Editing a nanobody against a DUF2059 protein

The target is a DUF2059 domain-containing protein from unclassified Sneathiella, and the binder is a nanobody (VHH).

Target sequence: MAYFKHALLGVGLIFFVGSGAVHGAESTAKIEAIDELLRVTRLADNLKTVTSDSVRFYLDKSFSSKPNIPEEVKEKSYGIVMETFNENLPGLTVPIVELYEQTFTLEEIQELTTFYKSPLGQKLVRETPVIVQKSMMIGNQWGQKIAAIAMERIRKELASKGYDI

Starting nanobody: QVQLQESGGGLVQAGSSLRLACAATGSTINIYIMGWYRQAPGKQRGMVAIILITGKAEYADSVKGRFTISRDNAKNTVYLQMNSLKPEDTATYYCHALKLQWLEPNPGDSHYWGQGTQVTVSS

Co-folded model of the target and the binder:
């Protein structure tokens, strides 16, 4: 379950990668263009939203089996995780900029920025955190069903070999 | 917001070396494009060297091979090593920081300048 959920956390970060893109030299103009693209897509806010929903889900699940934990301690625990995330988010700056620099040309970054400034682009920016959240919920429900099917098949296989499960 | 303070300027003879330092306070420089610009009397401020957040450097043609920009994130400081100085290098040297805005979706000031340090190269 944790492995499956971690695989879904990346859905909202990258929308596509151009195949066979020409790698250009780094420049101030390209870095500024990447920064503008990251800003208009609201990547930082979207990461915070996806993380907030994931942290709430995991903590609620962890606390559900421990009825003696006060509500204020649960909320403080959520606050600590989110504060730690926010304080460390700048550490992603270099690797994210390198990823975009290696993936796109300056012209492609400018085209993406033009798209994301459009009404359709802005709709995508607003809806992406919700789509990611609902996709994670759909994937979790599907994964629980598949895990139950798999566990029954494992139980039958082990029983046929003389193991009691 | 970042504040920049230059040091290391002075009067030197042609062929000498100087090392400028730009100490930053108020913010960490690891999310800024850092640079050195210079302005001689009666001229426009021009780029000398830039160091990208990835560590890659760019130089004006007039200083390539003679000047080296470097960054020490632990000391929150940017350096300009200036070798083989020429009289035409005489200028006020300014530290510059360009703030990346992707962590702040609302626009704000992105360019920050130091007060400048004088470099004078006598023939």
């Amino acid at each position: 379950m944790a492995y499956f959920k971690h695989a879904l956390l990346g859905v909202g970060l990258i929308f596509f990668v151009g195949s066979g893109a020409v790698h250009g030299a780094e420049s101030t103009a390209k870095i500024e263009a990447i920064d503008e693209l990251l800003r208009v897509t609201r990547l930082a806010d979207n990461l915070k939203t996806v993380t907030s929903d994931s942290v709430r889900f995991y903590l609620d699940k962890s606390f559900s089996s421990k009825p003696n934990i006060p509500e204020e301690v649960k909320e403080k625990s959520y606050g600590i995780v989110m504060e730690t995330f926010n304080e460390n988010l700048p550490g992603l700056t270099v690797p994210i900029v390198e990823l975009y620099e290696q993936t796109f040309t300056l012209e492609e970054i400018q085209e993406l920025t033009t798209f994301y400034k459009s009404p359709l682009g802005q709709k995508l920016v607003r809806e992406t955190p919700v789509i990611v959240q609902k996709s994670m919920m759909i994937g979790n429900q599907w994964g629980q069903k598949i895990a139950a099917i798999a566990m029954e098949r494992i139980r039958k296989e082990l029983a046929s070999k003389g193991y009691d499960i | 917001q970042v504040q920049l303070q230059e040091s290391g300027g002075g009067l030197v003879q042609a062929g000498s070396s100087l090392r400028l330092a730009c100490a930053a306070t108020g913010s960490t420089i690891n999310i800024y494009i850092m640079g050195w610009y210079r302005q001689a009397p009666g001229k426009q401020r021009g780029m000398v060297a830039i160091i990208l957040i990835t560590g890659k450097a760019e130089y004006a043609d007039s200083v390539k091979g003679r000047f080296t920009i470097s960054r020490d994130n632990a000391k929150n400081t940017v350096y300009l090593q200036m070798n083989s100085l020429k009289p035409e290098d005489t200028a006020t040297y300014y530290c510059h920081a360009l703030k990346l805005q992707w962590l702040e979706p609302n626009p704000g000031d992105s360019h920050y300048w130091g007060q400048g340090t004088q470099v004078t190269v006598s023939s």

Every structure and every outcome here is computed rather than measured, so a real experiment could disagree.

1. The first mutant carries one substitution in CDR2, I50G. It is predicted to bind worse than the starting design, which stays the running best. I50 only grazes the target's T28, and with G50 the model can no longer place the residue with confidence. Glycine removes the whole greasy side chain and makes the backbone more flexible, so the loss may come as much from a less settled loop as from the missing contact.

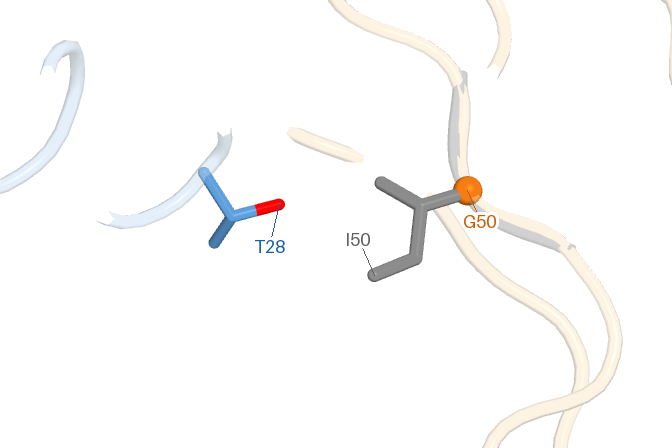
Close-up of I50G laid onto the earlier design's pose, with the old side chain in gray, the new residue in orange and the target's T28 in blue. In every panel, a dashed line is a polar contact in that particular model; the text follows the consensus of the predictions, so the two can differ.

2. Next is I31Q, in CDR1. Predicted affinity rises, and Q31 is carried forward. I31 has only light contact with the target's P90 and T93, whereas Q31 settles against P90. A plausible reason is that a polar side chain suits this spot, where the target's threonine offers a polar partner beside the proline.

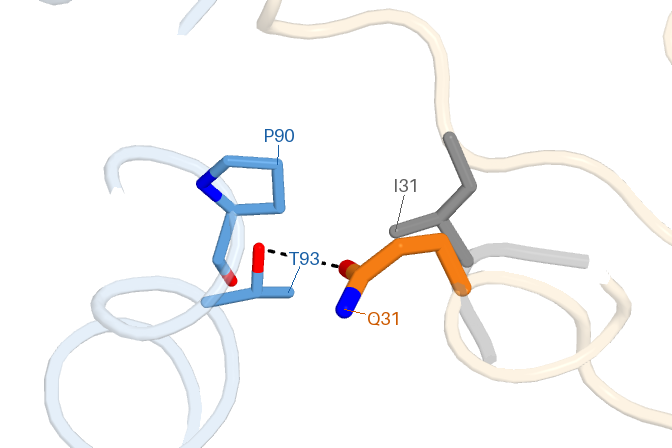
Close-up of I31Q beside the target's P90 and T93.

3. This mutant pairs T54V in CDR2 with H111F in CDR3. It ranks far worse by prediction, so the running best stands. T54 rests against the target's V94 and H111 lightly meets E32; neither replacement gets a trustworthy position. Phenylalanine cannot offer acidic E32 the polar contact that histidine can, which may contribute, but the two substitutions came together and cannot be told apart.

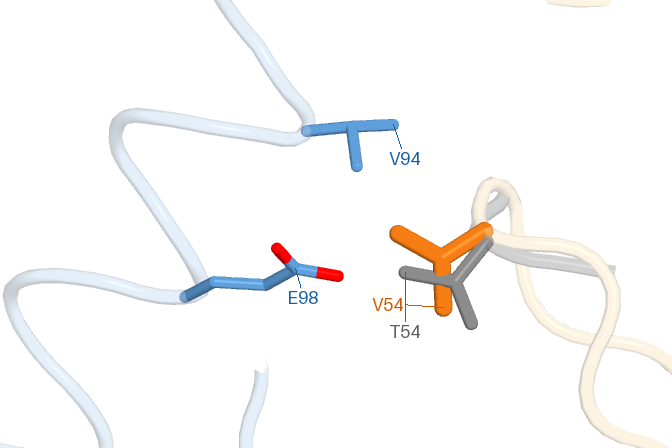
Close-up of T54V laid onto the earlier design's pose, near the target's V94 and E98.

4. Two CDR2 substitutions follow, L52N and E58L. Predicted binding is far weaker, and the pair is dropped. L52 sits against the target's I31, while E58 hydrogen-bonds to H23 and lies against G24. The swap puts a polar group where the contact is greasy and a greasy one where it is polar. That double mismatch is a likely cause, though the share of each is unknown.

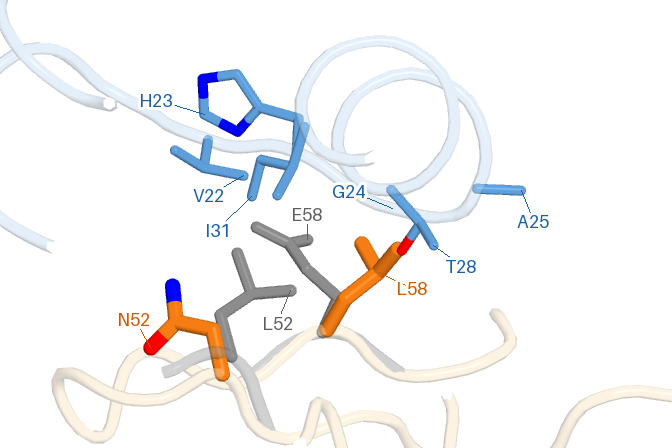
Close-up of L52N and E58L laid onto the earlier design's pose, among the target's V22, H23, G24, A25, T28 and I31.

5. W102F, in CDR3, is tried alone. It is predicted to impair binding severely, and W102 stays. This tryptophan sits among the target's L38, L43, A44, L47, L92, T93 and I96; it also hydrogen-bonds to T93, and its backbone bonds to D35. Phenylalanine is aromatic too, but it is smaller and its side chain cannot hydrogen-bond, which probably explains why the model finds no reliable pose.

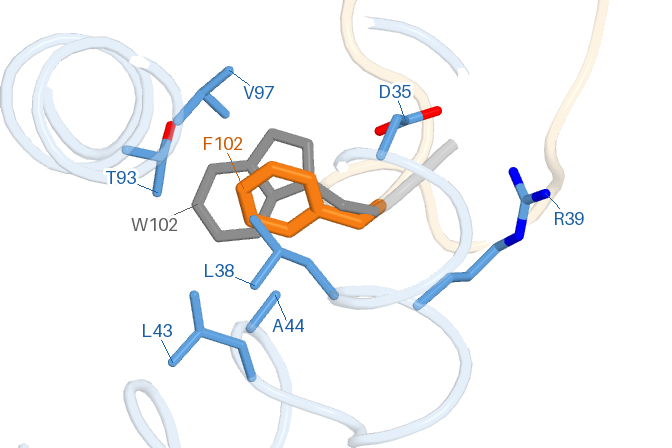
Close-up of W102F with the target's D35, L38, R39, L43, A44, T93 and V97.

6. P105K is also in CDR3. Its predicted affinity is essentially unchanged, so the running best is kept. P105 only brushes the target's R39, and K105 has no lasting contact at all. With so little at stake in either form, a neutral result is unsurprising; lysine and arginine are both positively charged, so no attraction is expected between them.

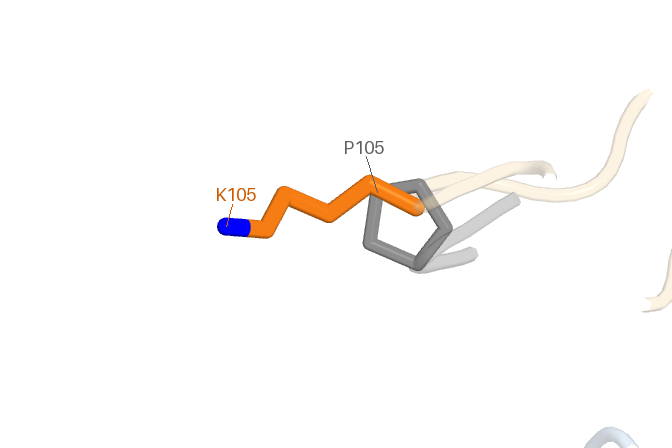
Close-up of P105K, where no target residue is close enough to be drawn.

7. L100K and W102K put two lysines into CDR3. The mutant ranks far worse in the predictions and is set aside. L100 rests against the target's I31 and D35, and W102 fills the greasy pocket described above. Lysine could in principle meet D35, but burying charge among leucines and isoleucine is costly, the likeliest reason that neither lysine is placed with confidence. The pair does not show what L100K does alone.

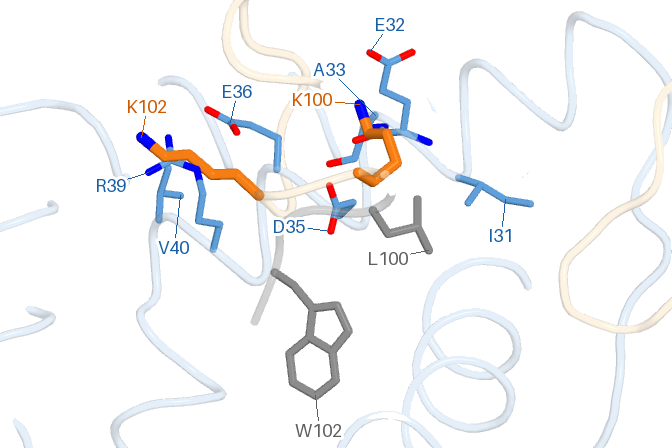
Close-up of L100K and W102K laid onto the earlier design's pose, with the target's I31, E32, A33, D35, E36, R39 and V40.

8. I29S, in CDR1, is a substitution away from the interface. It is predicted to improve binding, and S29 joins the running best. Neither I29 nor S29 has a lasting contact with the target, and nearby Q31 even loses its hold on P90. The contacts therefore do not explain the gain. Serine may simply suit a solvent-facing position better than isoleucine.

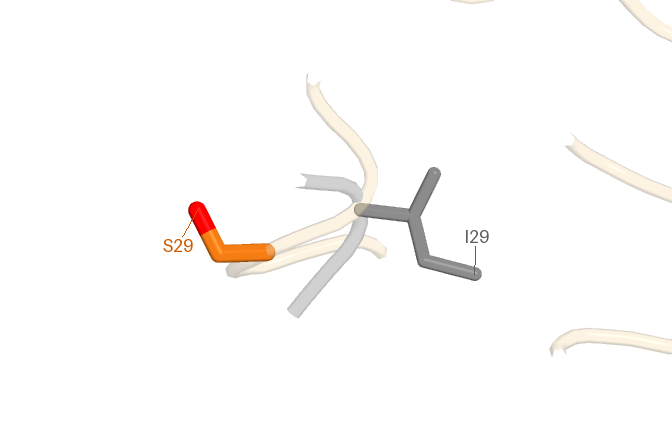
Close-up of I29S, where no target residue is close enough to be drawn.

9. I53P, in CDR2, leaves the prediction about where it was, and I53 is retained. Both residues rest against the target's V94. Around them, N30 gains contact with P90 and G91, and L52 with E98, while E58 leaves G24. Proline is still nonpolar, which fits the preserved contact, and the small shifts nearby seem to cancel out.

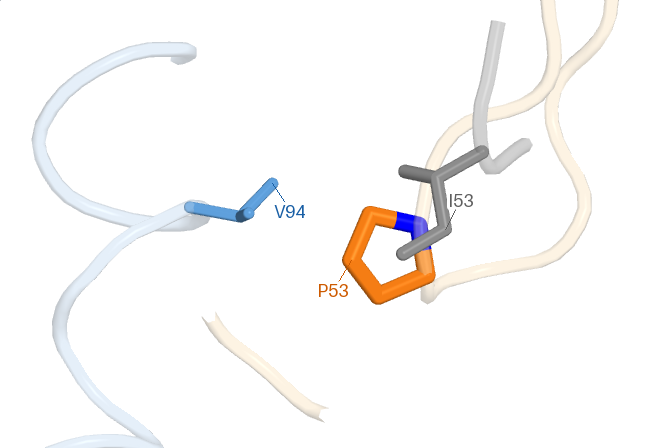
Close-up of I53P beside the target's V94.

10. L103G, in CDR3, is tested by itself. Predicted affinity falls sharply, and L103 remains. The leucine touches the target's A44, L89, P90, L92 and T93. G103 keeps none of these, though its backbone hydrogen-bonds to K48, and W102 shifts toward R39 and V97 and away from L47. One new hydrogen bond apparently cannot repay the loss of a whole greasy side chain.

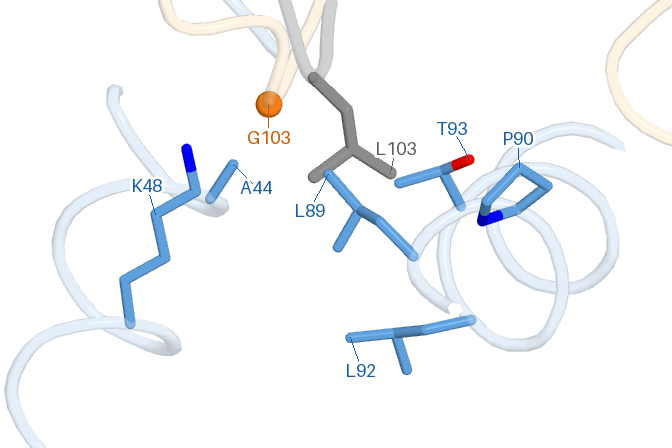
Close-up of L103G with the target's A44, K48, L89, P90, L92 and T93.

11. Here I50L in CDR2 comes with H111S in CDR3. The mutant is predicted to bind far worse and is not kept. I50 now lies against the target's G24, and H111 hydrogen-bonds to E32; the model places neither replacement reliably. Serine is polar but shorter than histidine, so it may fall short of E32. How much I50L adds to the damage cannot be separated out.

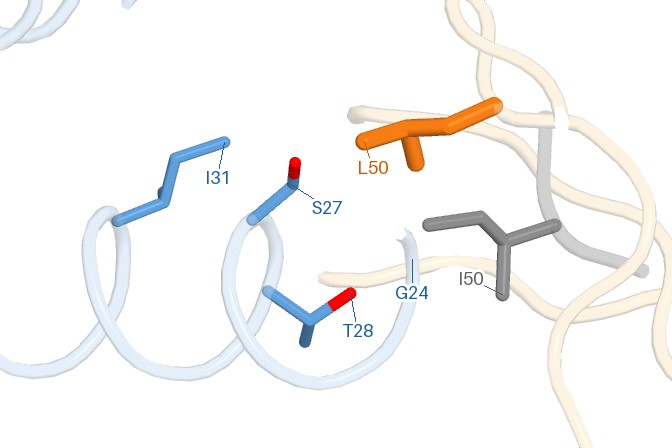
Close-up of I50L with the target's G24, S27, T28 and I31.

12. W102F returns, this time with H111N, both in CDR3. Predicted binding is again much weaker, and the running best is unchanged. W102 still has its greasy surroundings and its hydrogen bond, now to the backbone of the target's T93, and H111 still bonds to E32. Since W102F alone was already very damaging, this result says little about asparagine at 111.

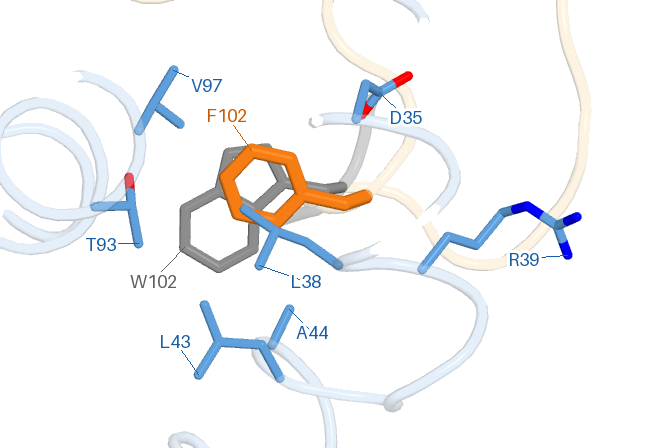
Close-up of W102F with the target's D35, L38, R39, L43, A44, T93 and V97.

13. L98I and P105K, both in CDR3, are combined. The mutant ranks better by prediction and becomes the running best. L98 touches the target's I31 and E32, while I98 keeps only E32; residue 105 has no lasting contact before or after, and E58 leaves G24. The contact list does not account for the gain. P105K was neutral alone in an earlier background, which points toward L98I without proving it.

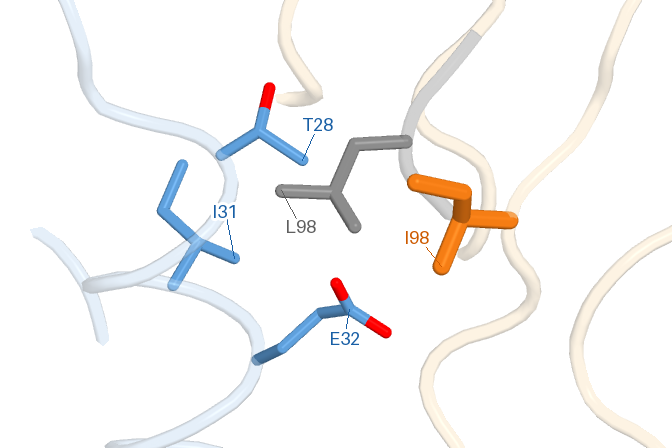
Close-up of L98I with the target's T28, I31 and E32.

14. K99R and L103I are neighbors in CDR3. Together they are predicted to bind far worse, and both are discarded. R99 touches the target's D35 as lightly as K99 did. I103 trades P90 for A44 and T93 while keeping L89, and Q31 loses its hydrogen bonds to P90's backbone and to T93. Isoleucine is as greasy as leucine but shaped differently, so fit may be the problem, though the pair leaves this open.

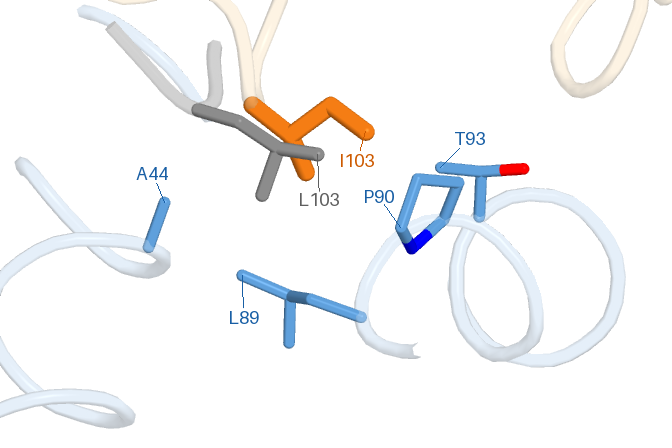
Close-up of L103I with the target's A44, L89, P90 and T93.

15. L52F in CDR2 is joined by L100M in CDR3. Predicted affinity drops steeply, and the leucines stay. F52 keeps the target's I31 but loses S27, and M100 holds the same I31 and D35 as before. Q31 again gives up its hydrogen bonds to P90 and T93. These changes look modest beside so large a drop; the bulk of phenylalanine may disturb the fit, but the contacts do not settle it.

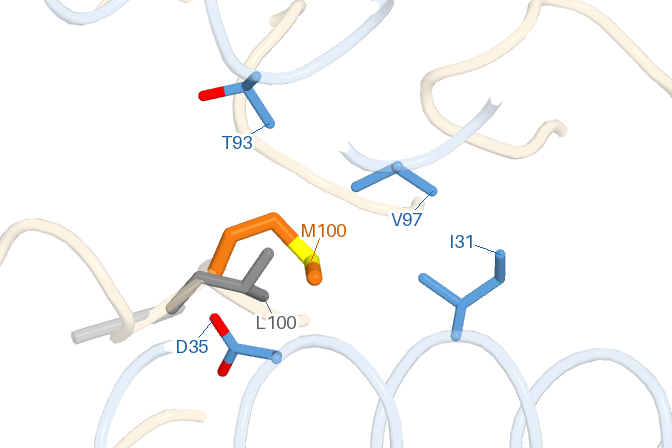
Close-up of L100M with the target's I31, D35, T93 and V97.

16. The last mutant combines Q31I in CDR1, which restores the starting residue, with E58Q in CDR2. It is predicted to bind better and replaces the running best. Q31's hydrogen bonds to the target's P90 and T93 vanish, as does E58's to S27, but N30 now hydrogen-bonds to T93 and Y32 reaches I31. Removing E58's negative charge near acidic E26 may help, though neither substitution can be credited alone.

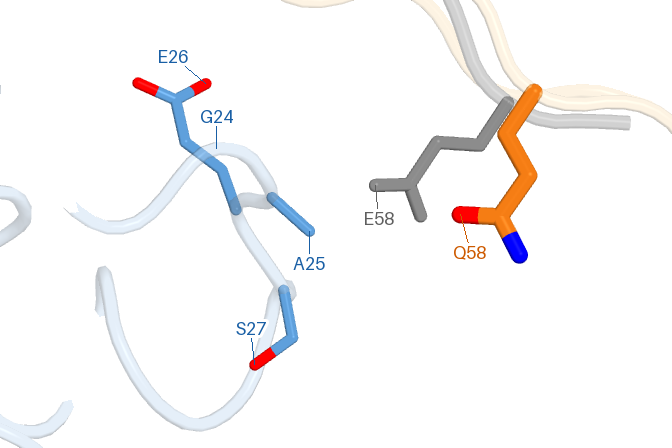
Close-up of E58Q with the target's G24, A25, E26 and S27.

The overall best is this last mutant, which ranks far better than the starting design in the predictions, with a modelled interface of moderate confidence. It differs from the start by I29S, E58Q, L98I and P105K.

Final nanobody: QVQLQESGGGLVQAGSSLRLACAATGSTSNIYIMGWYRQAPGKQRGMVAIILITGKAQYADSVKGRFTISRDNAKNTVYLQMNSLKPEDTATYYCHAIKLQWLEKNPGDSHYWGQGTQVTVSS

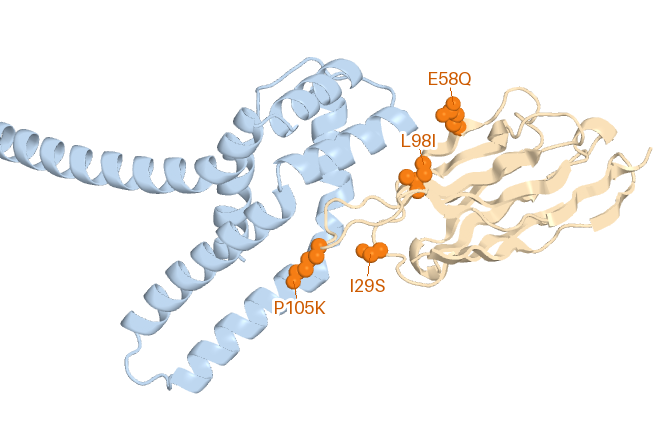
The whole final complex, with the target pale blue, the binder pale orange and the side chains that differ from the start shown as orange spheres.

What does this target want from a binder? The predictions favor a greasy CDR3 core set between the target's helices. W102 is its center: it needs a large aromatic side chain that can also hydrogen-bond to T93, and phenylalanine falls short. L103 should stay leucine, since glycine fails alone and isoleucine fails alongside K99R. L100 and L52, which both meet I31, also look best left as leucine, though their replacements were only tested in pairs.

Around that core, polarity and charge matter. H111 hydrogen-bonds to the target's E32, and every mutant that replaces it does far worse, always with a second substitution present. In the final model K56 forms a salt bridge with E26, so positive charge suits that edge, and extra negative charge there is best avoided. Position 31 depends on context: glutamine helps early, yet isoleucine returns in a better mutant once E58Q comes with it. Positions with little contact, such as 29 and 105, tolerate polar or charged residues, and S29 shows that a predicted gain can come from outside the interface. Above all, the predictions advise against charge in the W102 pocket and against trimming the large side chains that fill it.